The target is a putative pterin-4-alpha-carbinolamine dehydratase from Gulosibacter.

Target sequence: MARISTEEAQRAVPNWRVGEDGLEVDLKAKDFREAFDFLTKIAELAEAQQHHPDFNVRYNRIWLRVMSHDIQGLSDRDIRFAQAAETVIEESGLERS

Starting minibinder sequence: HEDEASLSERAEELIEKLKEQLSGAEAMNFSFEAENENEAIFQEMLKARVLMRRNEVSDELKREIRELEDAFERRLRADDADITFRFRFSDDDS

Co-folded model of the target and the binder:
Amino acid sequence: MARISTEEAQRAVPNWRVGEDGLEVDLKAKDFREAFDFLTKIAELAEAQQHHPDFNVRYNRIWLRVMSHDIQGLSDRDIRFAQAAETVIEESGLERS
Amino acid sequence: HEDEASLSERAEELIEKLKEQLSGAEAMNFSFEAENENEAIFQEMLKARVLMRRNEVSDELKREIRELEDAFERRLRADDADITFRFRFSDDDS
């Protein structure tokens, strides 16, 4: 597992916020049910990749953050997760907020 | 009942009904660090939804799960609460 610079990460996931403490997005669903359905897909993705994001949901608003705590930085696992999650975001039609 | 213990018990009961109806289906096993009952209920609801996405489920059980989801949303709104999960698995040096 290799450490990834923030610059490299930003190029790989241009629609995400990139920082030293992870890759983040803020999303807005139509309602709680849509947010919950999205998080179900994220949970499946996390299990499939064995890499889990932090998240917060408040009704229809979602925050996700993925990071590699064991190396105190970003890794290729974070990039892979964010790229797969980006596909789920696009297919679900959620808005970025 | 719509109290916190009732919702938690209902969520666990629905997971078991799903497992019985879907004989041989695997429930997703993941551990969140749930710090309150709302987070624990949310975790059970995620497990239920994953089973439903992977399998055909009776209309009756779908309705029961939808009712649980509606009751949970009402509780969150009444409490002005959100759900926060922070996954902290051991470092890969486990």
């Amino acid at each position: 597992m290799a450490r990834i610079s923030t610059e490299e990460a930003q190029r790989a996931v241009p629609n995400w916020r990139v920082g030293e403490d992870g890759l983040e997005v803020d999303l807005k669903a139509k309602d709680f049910r849509e947010a919950f359905d999205f998080l179900t897909k994220i949970a499946e993705l996390a299990e499939a990749q064995q890499h889990h994001p932090d998240f917060n949901v408040r009704y229809n608003r979602i925050w996700l953050r993925v990071m590699s705590h064991d190396i105190q930085g970003l890794s290729d696992r974070d990039i892979r997760f964010a790229q797969a999650a980006e596909t789920v975001i696009e297919e679900s039609g959620l808005e970025r907020s | 009942h719509e109290d916190e213990a009732s919702l938690s018990e209902r969520a666990e009961e629905l997971i078991e009904k799903l497992k019985e109806q879907l004989s041989g289906a695997e429930a997703m096993n993941f551990s969140f660090e749930a710090e309150n009952e709302n987070e624990a209920i949310f975790q059970e609801m995620l497990k239920a939804r994953v089973l439903m996405r992977r399998n055909e489920v009776s209309d009756e059980l779908k309705r029961e799960i939808r009712e649980l989801e509606d009751a949970f949303e009402r509780r969150l709104r009444a409490d002005d609460a959100d759900i926060t999960f922070r996954f902290r698995f051991s470092d890969d040096d486990s």

Every structure and every effect on binding described here comes from computation, with nothing measured by experiment.

## Candidate 1: R86I

What does R86I do to the starting design, our first template, whose loop residue Arg86 rests against target Asp54 and near the similarly charged target Arg65?

Predicted affinity stays about the same, and the template is kept. Ile86 still touches Asp54 and removes the pairing of like charges, while binder Leu76 loses a backbone hydrogen bond to target Tyr59. The repulsion may cost little to begin with.

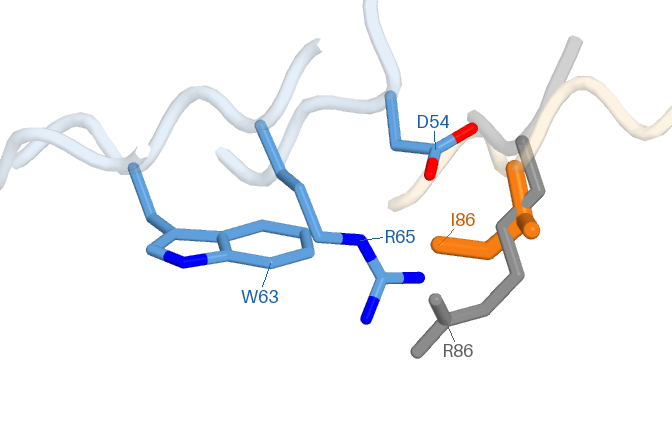
R86I, with the old side chain in gray, the new one in orange and target Asp54, Trp63 and Arg65 in blue. In every panel, a dashed line is a polar contact in that particular model; only those that persist from model to model count as bonds in the text.

## Candidate 2: F42H

Phe42, in the binder's second helix, nestles against target Phe36, Phe55 and Val57. How does F42H fare?

It is expected to hurt badly and is discarded. His42 reaches only Phe36, losing both contacts on the target's strand. Histidine is smaller and more polar than phenylalanine, so it probably fills this hydrophobic patch poorly.

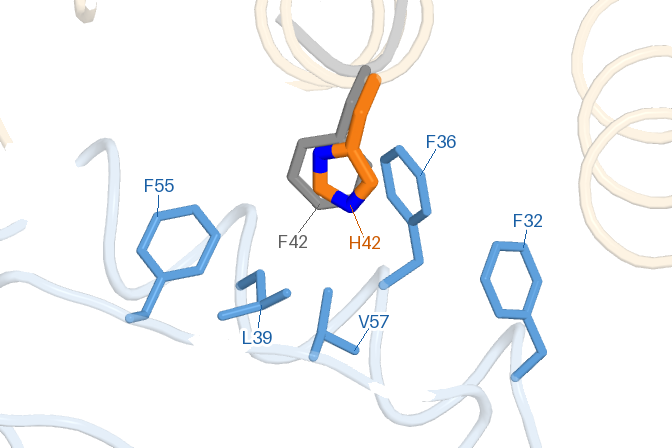
F42H beside target Phe32, Phe36, Leu39, Phe55 and Val57.

## Candidate 3: F85W

Binder strand residue Phe85 meets target Phe55 through both side-chain contact and backbone hydrogen bonding. What follows from enlarging it with F85W?

The modelled interaction is essentially unchanged, so the template stands. Trp85 keeps both kinds of contact, although the backbone bond from binder Leu76 to target Tyr59 disappears. The larger ring seems to fit without finding anything new to grip.

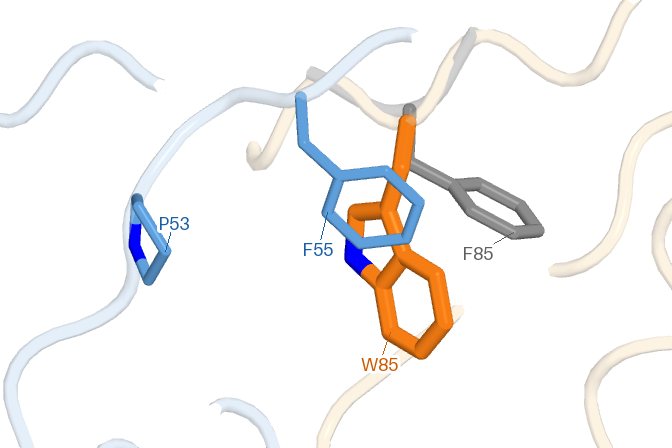
F85W with target Pro53 and Phe55.

## Candidate 4: R49H, E73V, D92K

How do R49H, E73V and D92K act together? In the binder's helices, Arg49 lies across target Phe36 and Thr40, forming a salt bridge with target Asp37 near the positive Arg33, and Glu73 touches target Phe32. Binder loop residue Asp92 has no steady partner.

The modelled interaction gets weaker, and the set is dropped. His49 retains Phe36 and Thr40 but loses the salt bridge, Val73 still meets Phe32, and Lys92 stays free. The missing bridge may outweigh the relief of repulsion and a new salt bridge from binder Asp82 to target Arg58, but no substitution is isolated here.

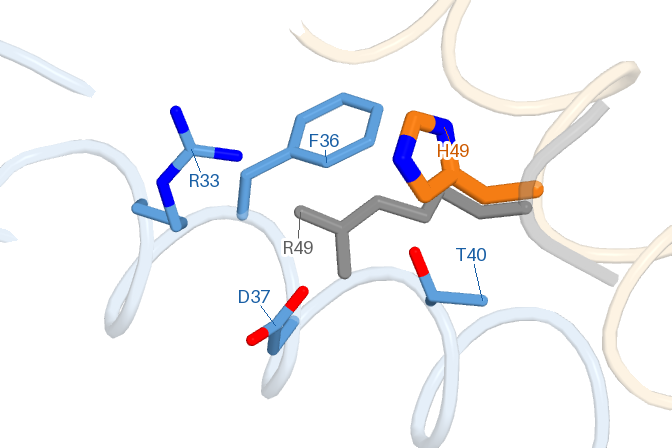
R49H among target Arg33, Phe36, Asp37 and Thr40.

## Candidate 5: F89L

What happens when F89L removes a ring in the binder's tail that leans on target His52?

Little change in affinity is expected, and Phe89 stays. Leu89 touches target His69 instead, perhaps trading one modest loop contact for another.

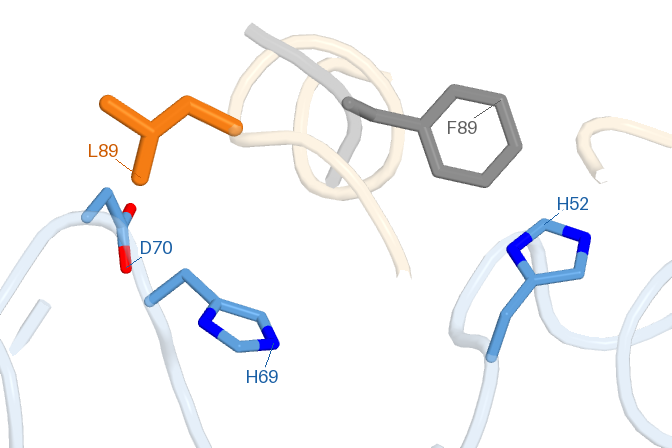
F89L near target His52, His69 and Asp70.

## Candidate 6: F85I

What if F85I puts a branched aliphatic side chain where binder Phe85 lies against target Phe55?

Predicted binding holds about level, leaving the template in place. Ile85 preserves the side-chain contact and backbone pairing, while binder Glu69 loses touch with target Phe36 and binder Asp80 loses its hydrogen bond to target Tyr59. Isoleucine suits strands, and an aromatic ring appears unnecessary here.

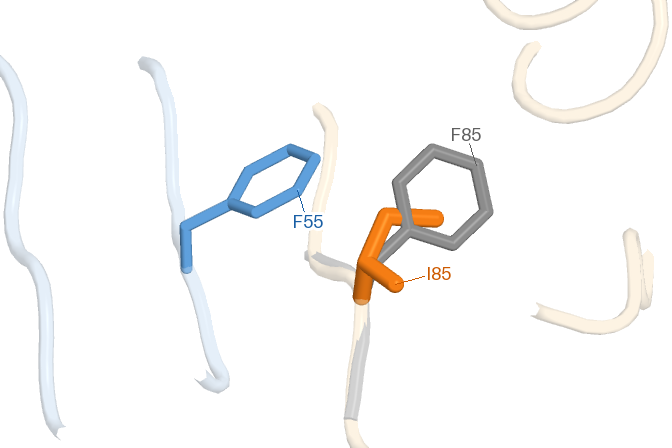
F85I next to target Phe55.

## Candidate 7: M28P, V50I, F87I

What comes of combining M28P, V50I and F87I? Binder Met28 touches Ala43, Glu44 and Glu47 on a target helix, and binder Val50 also meets Glu44. In the binder's tail, Phe87 contacts target His52 and Pro53, with a backbone hydrogen bond to target Asp54.

The combination is expected to make little difference and is not adopted. Pro28 has no steady contact, Ile50 keeps Glu44, and Ile87 keeps His52 and the Asp54 bond but loses Pro53. Either the lost contacts matter little or the substitutions offset one another.

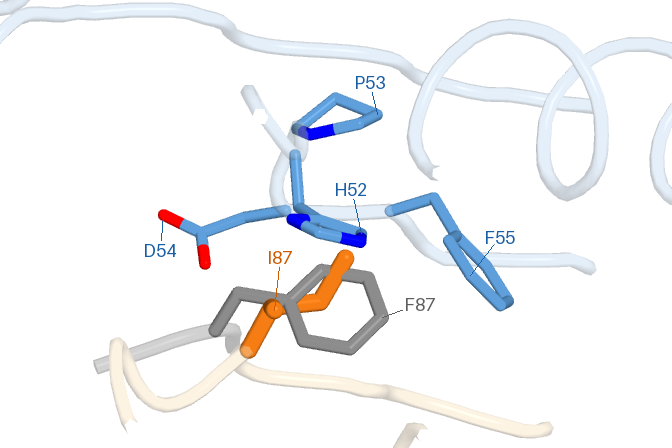
F87I alongside target His52, Pro53, Asp54 and Phe55.

## Candidate 8: R77Y

Arg77, in the binder's third helix, sits against target Tyr59. What is the effect of R77Y?

Computed affinity hardly moves, so Arg77 remains. Tyr77 touches the same tyrosine, suggesting that a ring offers little over arginine's long, flat-ended side chain. The salt bridge from binder Arg49 to target Asp37 also disappears, which cautions against blaming its loss alone for candidate 4.

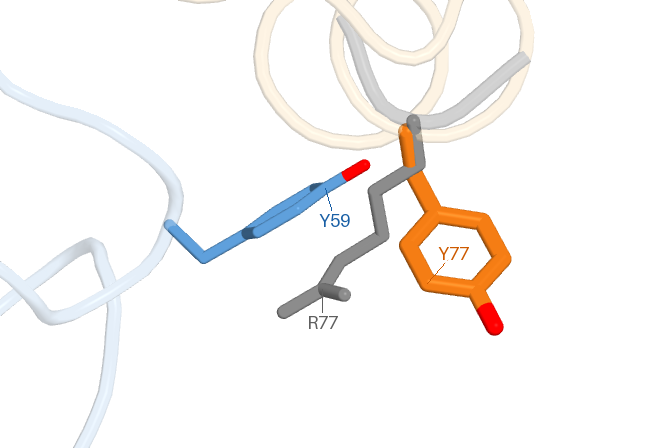
R77Y with target Tyr59.

## Candidate 9: F87M

How does F87M play out, given that binder Phe87 touches target His52 and Pro53 and bonds through its backbone to target Asp54?

The modelled interaction is about as strong as before, and the template is retained. Met87 holds only the His52 contact. The ring and its additional contacts therefore seem to contribute little net benefit.

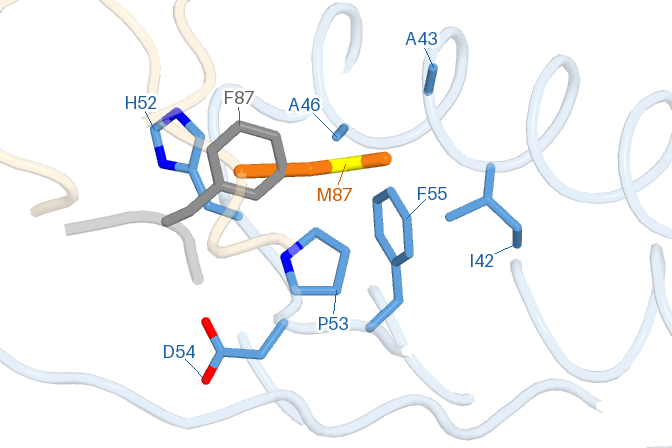
F87M with nearby target residues, including Ala43, His52, Pro53 and Asp54.

## Candidate 10: F42I, D80W, F89Y

What do F42I, D80W and F89Y do as a group? Binder Phe42 contacts target Phe36, Phe55 and Val57. Binder loop residue Asp80 forms a salt bridge with target Arg58 and a hydrogen bond with target Tyr59, and binder Phe89 touches target His52.

They are expected to reduce affinity sharply, and none is kept. Ile42 touches only target Phe32, Trp80 has no steady partner, and Tyr89 stays on His52. Losing the hydrophobic contacts at 42 and the polar ones at 80 could both contribute, in unknown shares.

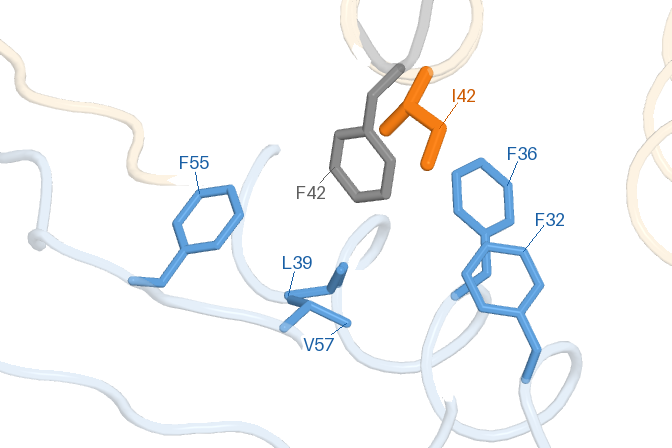
F42I amid target Phe32, Phe36, Leu39, Phe55 and Val57.

## Candidate 11: E73D

Does it matter if E73D shortens binder Glu73, a helix residue lying against target Phe32?

It is expected neither to help nor to hurt appreciably, so Glu73 stays. Asp73 carries the same charge and still reaches Phe32, a contact that apparently tolerates a shorter side chain.

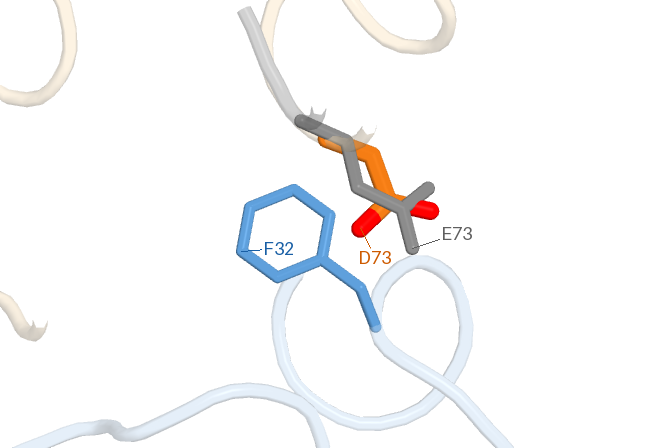
E73D beside target Phe32.

## Candidate 12: R86L

Binder Arg86 touches target Asp54 and lies close to the positive charge of target Arg65. What does R86L bring?

Predicted affinity is much the same, and the template carries on. Like isoleucine, Leu86 keeps the Asp54 contact without the charge, and binder Leu76 again loses its backbone bond to target Tyr59. Both results suggest that neutralizing this position gains little overall.

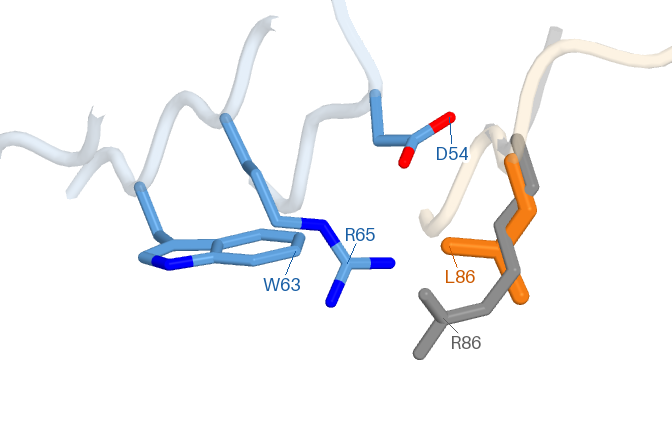
R86L near target Asp54, Trp63 and Arg65.

## Candidate 13: F42V, F72Y, F89Y

How does the binder respond to F42V, F72Y and F89Y? Its Phe42 sits against target Phe36, Phe55 and Val57, its third-helix Phe72 against target Phe32, and its Phe89 against target His52.

The modelled interaction gets much weaker, and the candidate is set aside. Both tyrosines keep the old contacts, whereas Val42 only grazes Phe36. An underfilled hydrophobic patch is the likeliest cause, in line with F42H, although the tyrosines may also play a part.

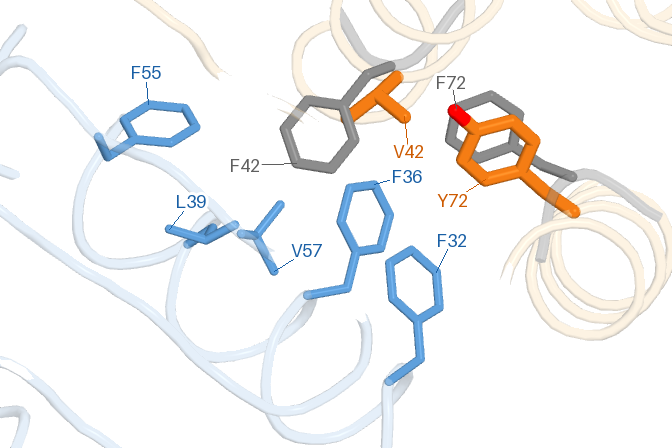
F42V and F72Y with target Phe32, Phe36, Leu39, Phe55 and Val57.

## Candidate 14: F85M

What happens when F85M places a flexible side chain on the binder's strand, where Phe85 touches target Phe55 and pairs with its backbone?

The substitution is expected to enhance affinity, and this candidate becomes the template. Met85 keeps both interactions. Binder Leu46 now reaches target Ala43, and binder Ile83 adds a backbone hydrogen bond to target Asn56. Methionine may settle against Phe55 more easily than rigid rings or branched isoleucine do. Both added contacts also appear in candidate 4, however, so they do not explain the gain by themselves.

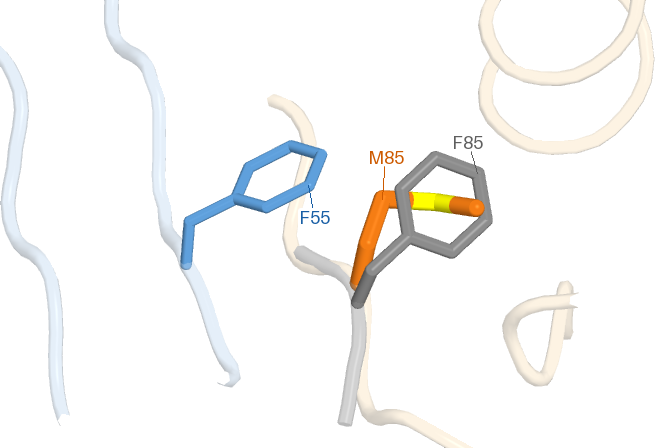
F85M against target Phe55.

## Candidate 15: M28P, E37L, F87G

What do M28P, E37L and F87G do to the Met85 template? Here binder Met28 touches target Ala43 and Glu47, and binder helix residue Glu37 has no steady contact. Binder Phe87 rests on target His52, with a backbone hydrogen bond to target Asp54.

The modelled interaction gets stronger, and all three substitutions enter the template. Gly87 keeps the Asp54 bond and pairs with the backbone of target Pro53. Pro28 merely brushes Glu47, but neighboring binder Asn29 gains backbone hydrogen bonds to target Glu47 and Gln50. Leu37 finds no steady partner.

Glycine's flexibility may let the backbone pairing extend in a way that phenylalanine, isoleucine and methionine do not. Proline may help position Asn29, though it brought no such bonds in candidate 7. The credit belongs to the set.

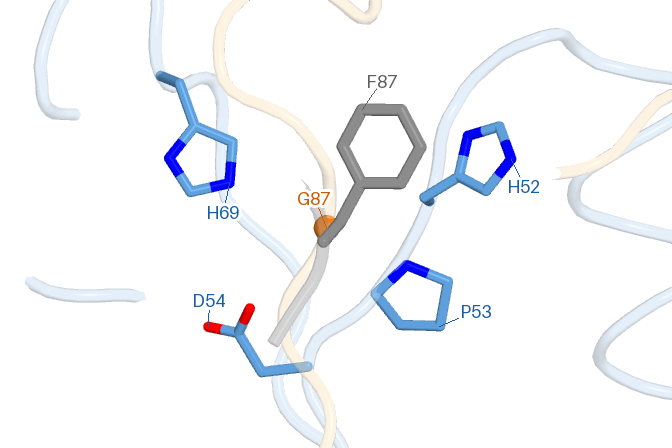
F87G with target His52, Pro53, Asp54 and His69.

## Candidate 16: F30Y, D80L, D92N

What results from the loop substitutions F30Y, D80L and D92N? Binder Phe30 touches target Ala43 and Glu47. Binder Asp80 holds target Arg58 by a salt bridge and a backbone hydrogen bond, and also bonds to target Tyr59. Binder Asp92 lies near the similarly charged target Asp70.

Together they are expected to hurt greatly, so the template is unchanged. Tyr30 keeps only Ala43, and Leu80 and Asn92 have no steady contacts. The binder shifts: its Met85 and Gly87 now pair with target Val57 and Phe55, respectively, and its Asn29 loses hold of target Glu47 and Gln50. Asp80 may help keep the strands in register, but it is never changed alone.

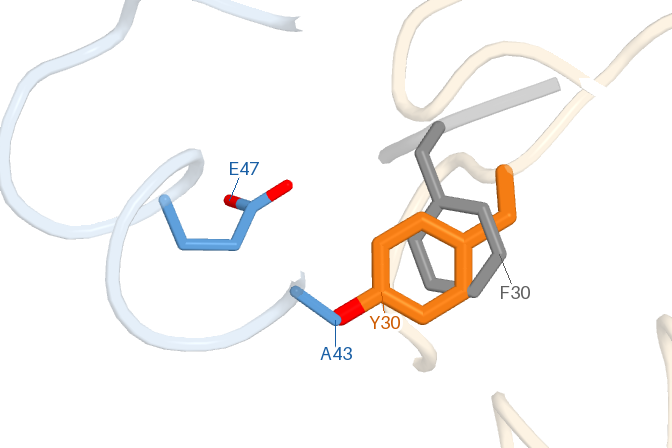
F30Y near target Ala43 and Glu47, with the old binder laid onto the new pose.

## Candidate 17: V50L

Val50, in the binder's second helix, meets target Glu44. What does lengthening it with V50L do?

Expected affinity is about the same, and Val50 is retained. Leu50 reaches target Thr40 as well as Glu44, while binder Arg53 no longer lies against Glu44. The gain and loss may roughly cancel.

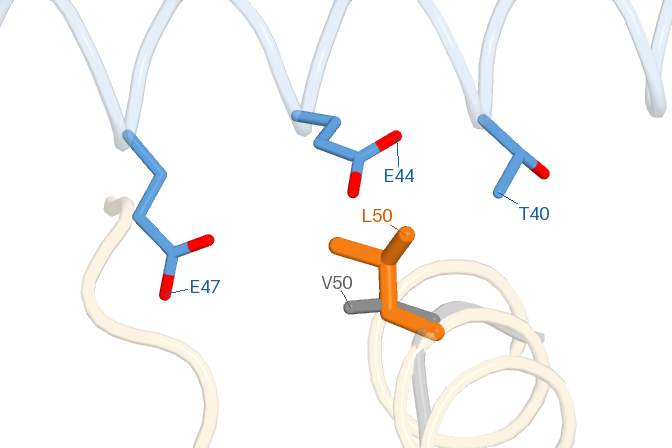
V50L beside target Thr40, Glu44 and Glu47.

## Candidate 18: F89M

In the current template, binder Phe89 only skims target His69. How does F89M compare?

The modelled interaction scarcely changes, and the substitution is not taken up. Met89 touches His69 just as lightly, and binder Asn29 loses its backbone bond to target Gln50. As with leucine earlier, this tail position seems to have little influence.

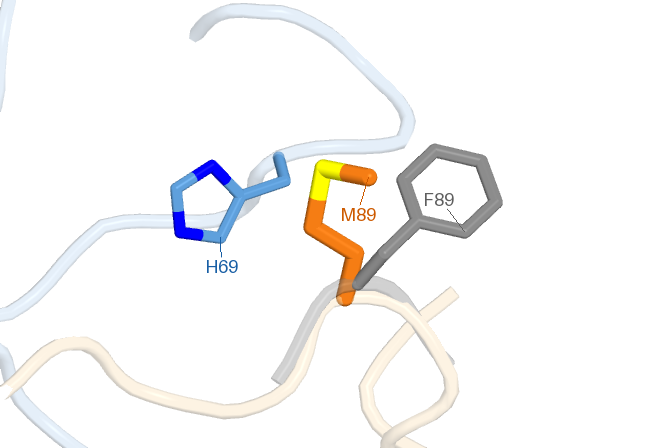
F89M next to target His69.

## What does this target want from a binder?

The best design overall is candidate 15, which carries M28P, E37L, F85M and F87G. Its modelled interaction is much stronger than that of the starting design, and its interface is predicted with confidence.

Final sequence: HEDEASLSERAEELIEKLKEQLSGAEAPNFSFEAENLNEAIFQEMLKARVLMRRNEVSDELKREIRELEDAFERRLRADDADITMRGRFSDDDS

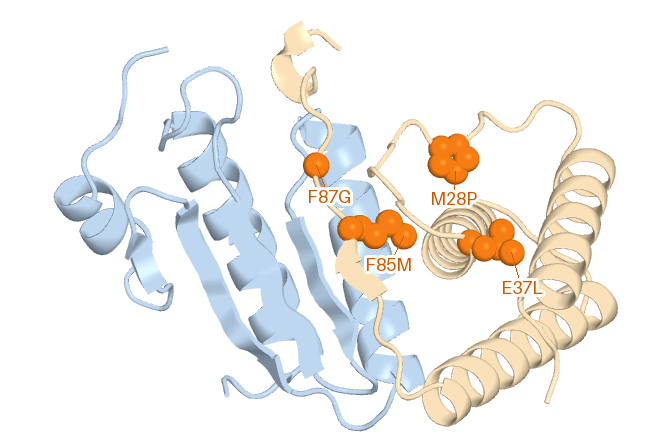
The whole final complex, with the target in pale blue, the binder in pale orange and side chains that differ from the start as orange spheres.

The predictions most clearly favor a large, nonpolar ring at binder position 42. In the final model, Phe42 touches target Phe32, Phe36, Leu39, Phe55 and Val57, while binder Met45, Leu46, Phe72 and Leu76 cover more of that hydrophobic surface. Salt bridges flank it, joining binder Arg49 to target Asp37, binder Arg53 and Arg54 to target Glu44, and binder Glu69 and Asp70 to target Arg33, though their individual worth is untested.

They also favor backbone pairing of binder positions 83, 85 and 87 with target Val57, Phe55 and Pro53. Flexible, hydrophobic methionine is the preferred side chain among those tried at 85, and glycine at 87 is favored in company with Pro28 and Leu37. An acidic side chain at binder position 80, facing target Arg58 and Tyr59, looks worth keeping, although that evidence comes from combined substitutions.

The single substitutions tried at binder positions 50, 73, 77, 86 and 89 offer little predicted gain. The predictions argue chiefly against a smaller or more polar residue at 42 and, less certainly, against a hydrophobic one in place of Asp80.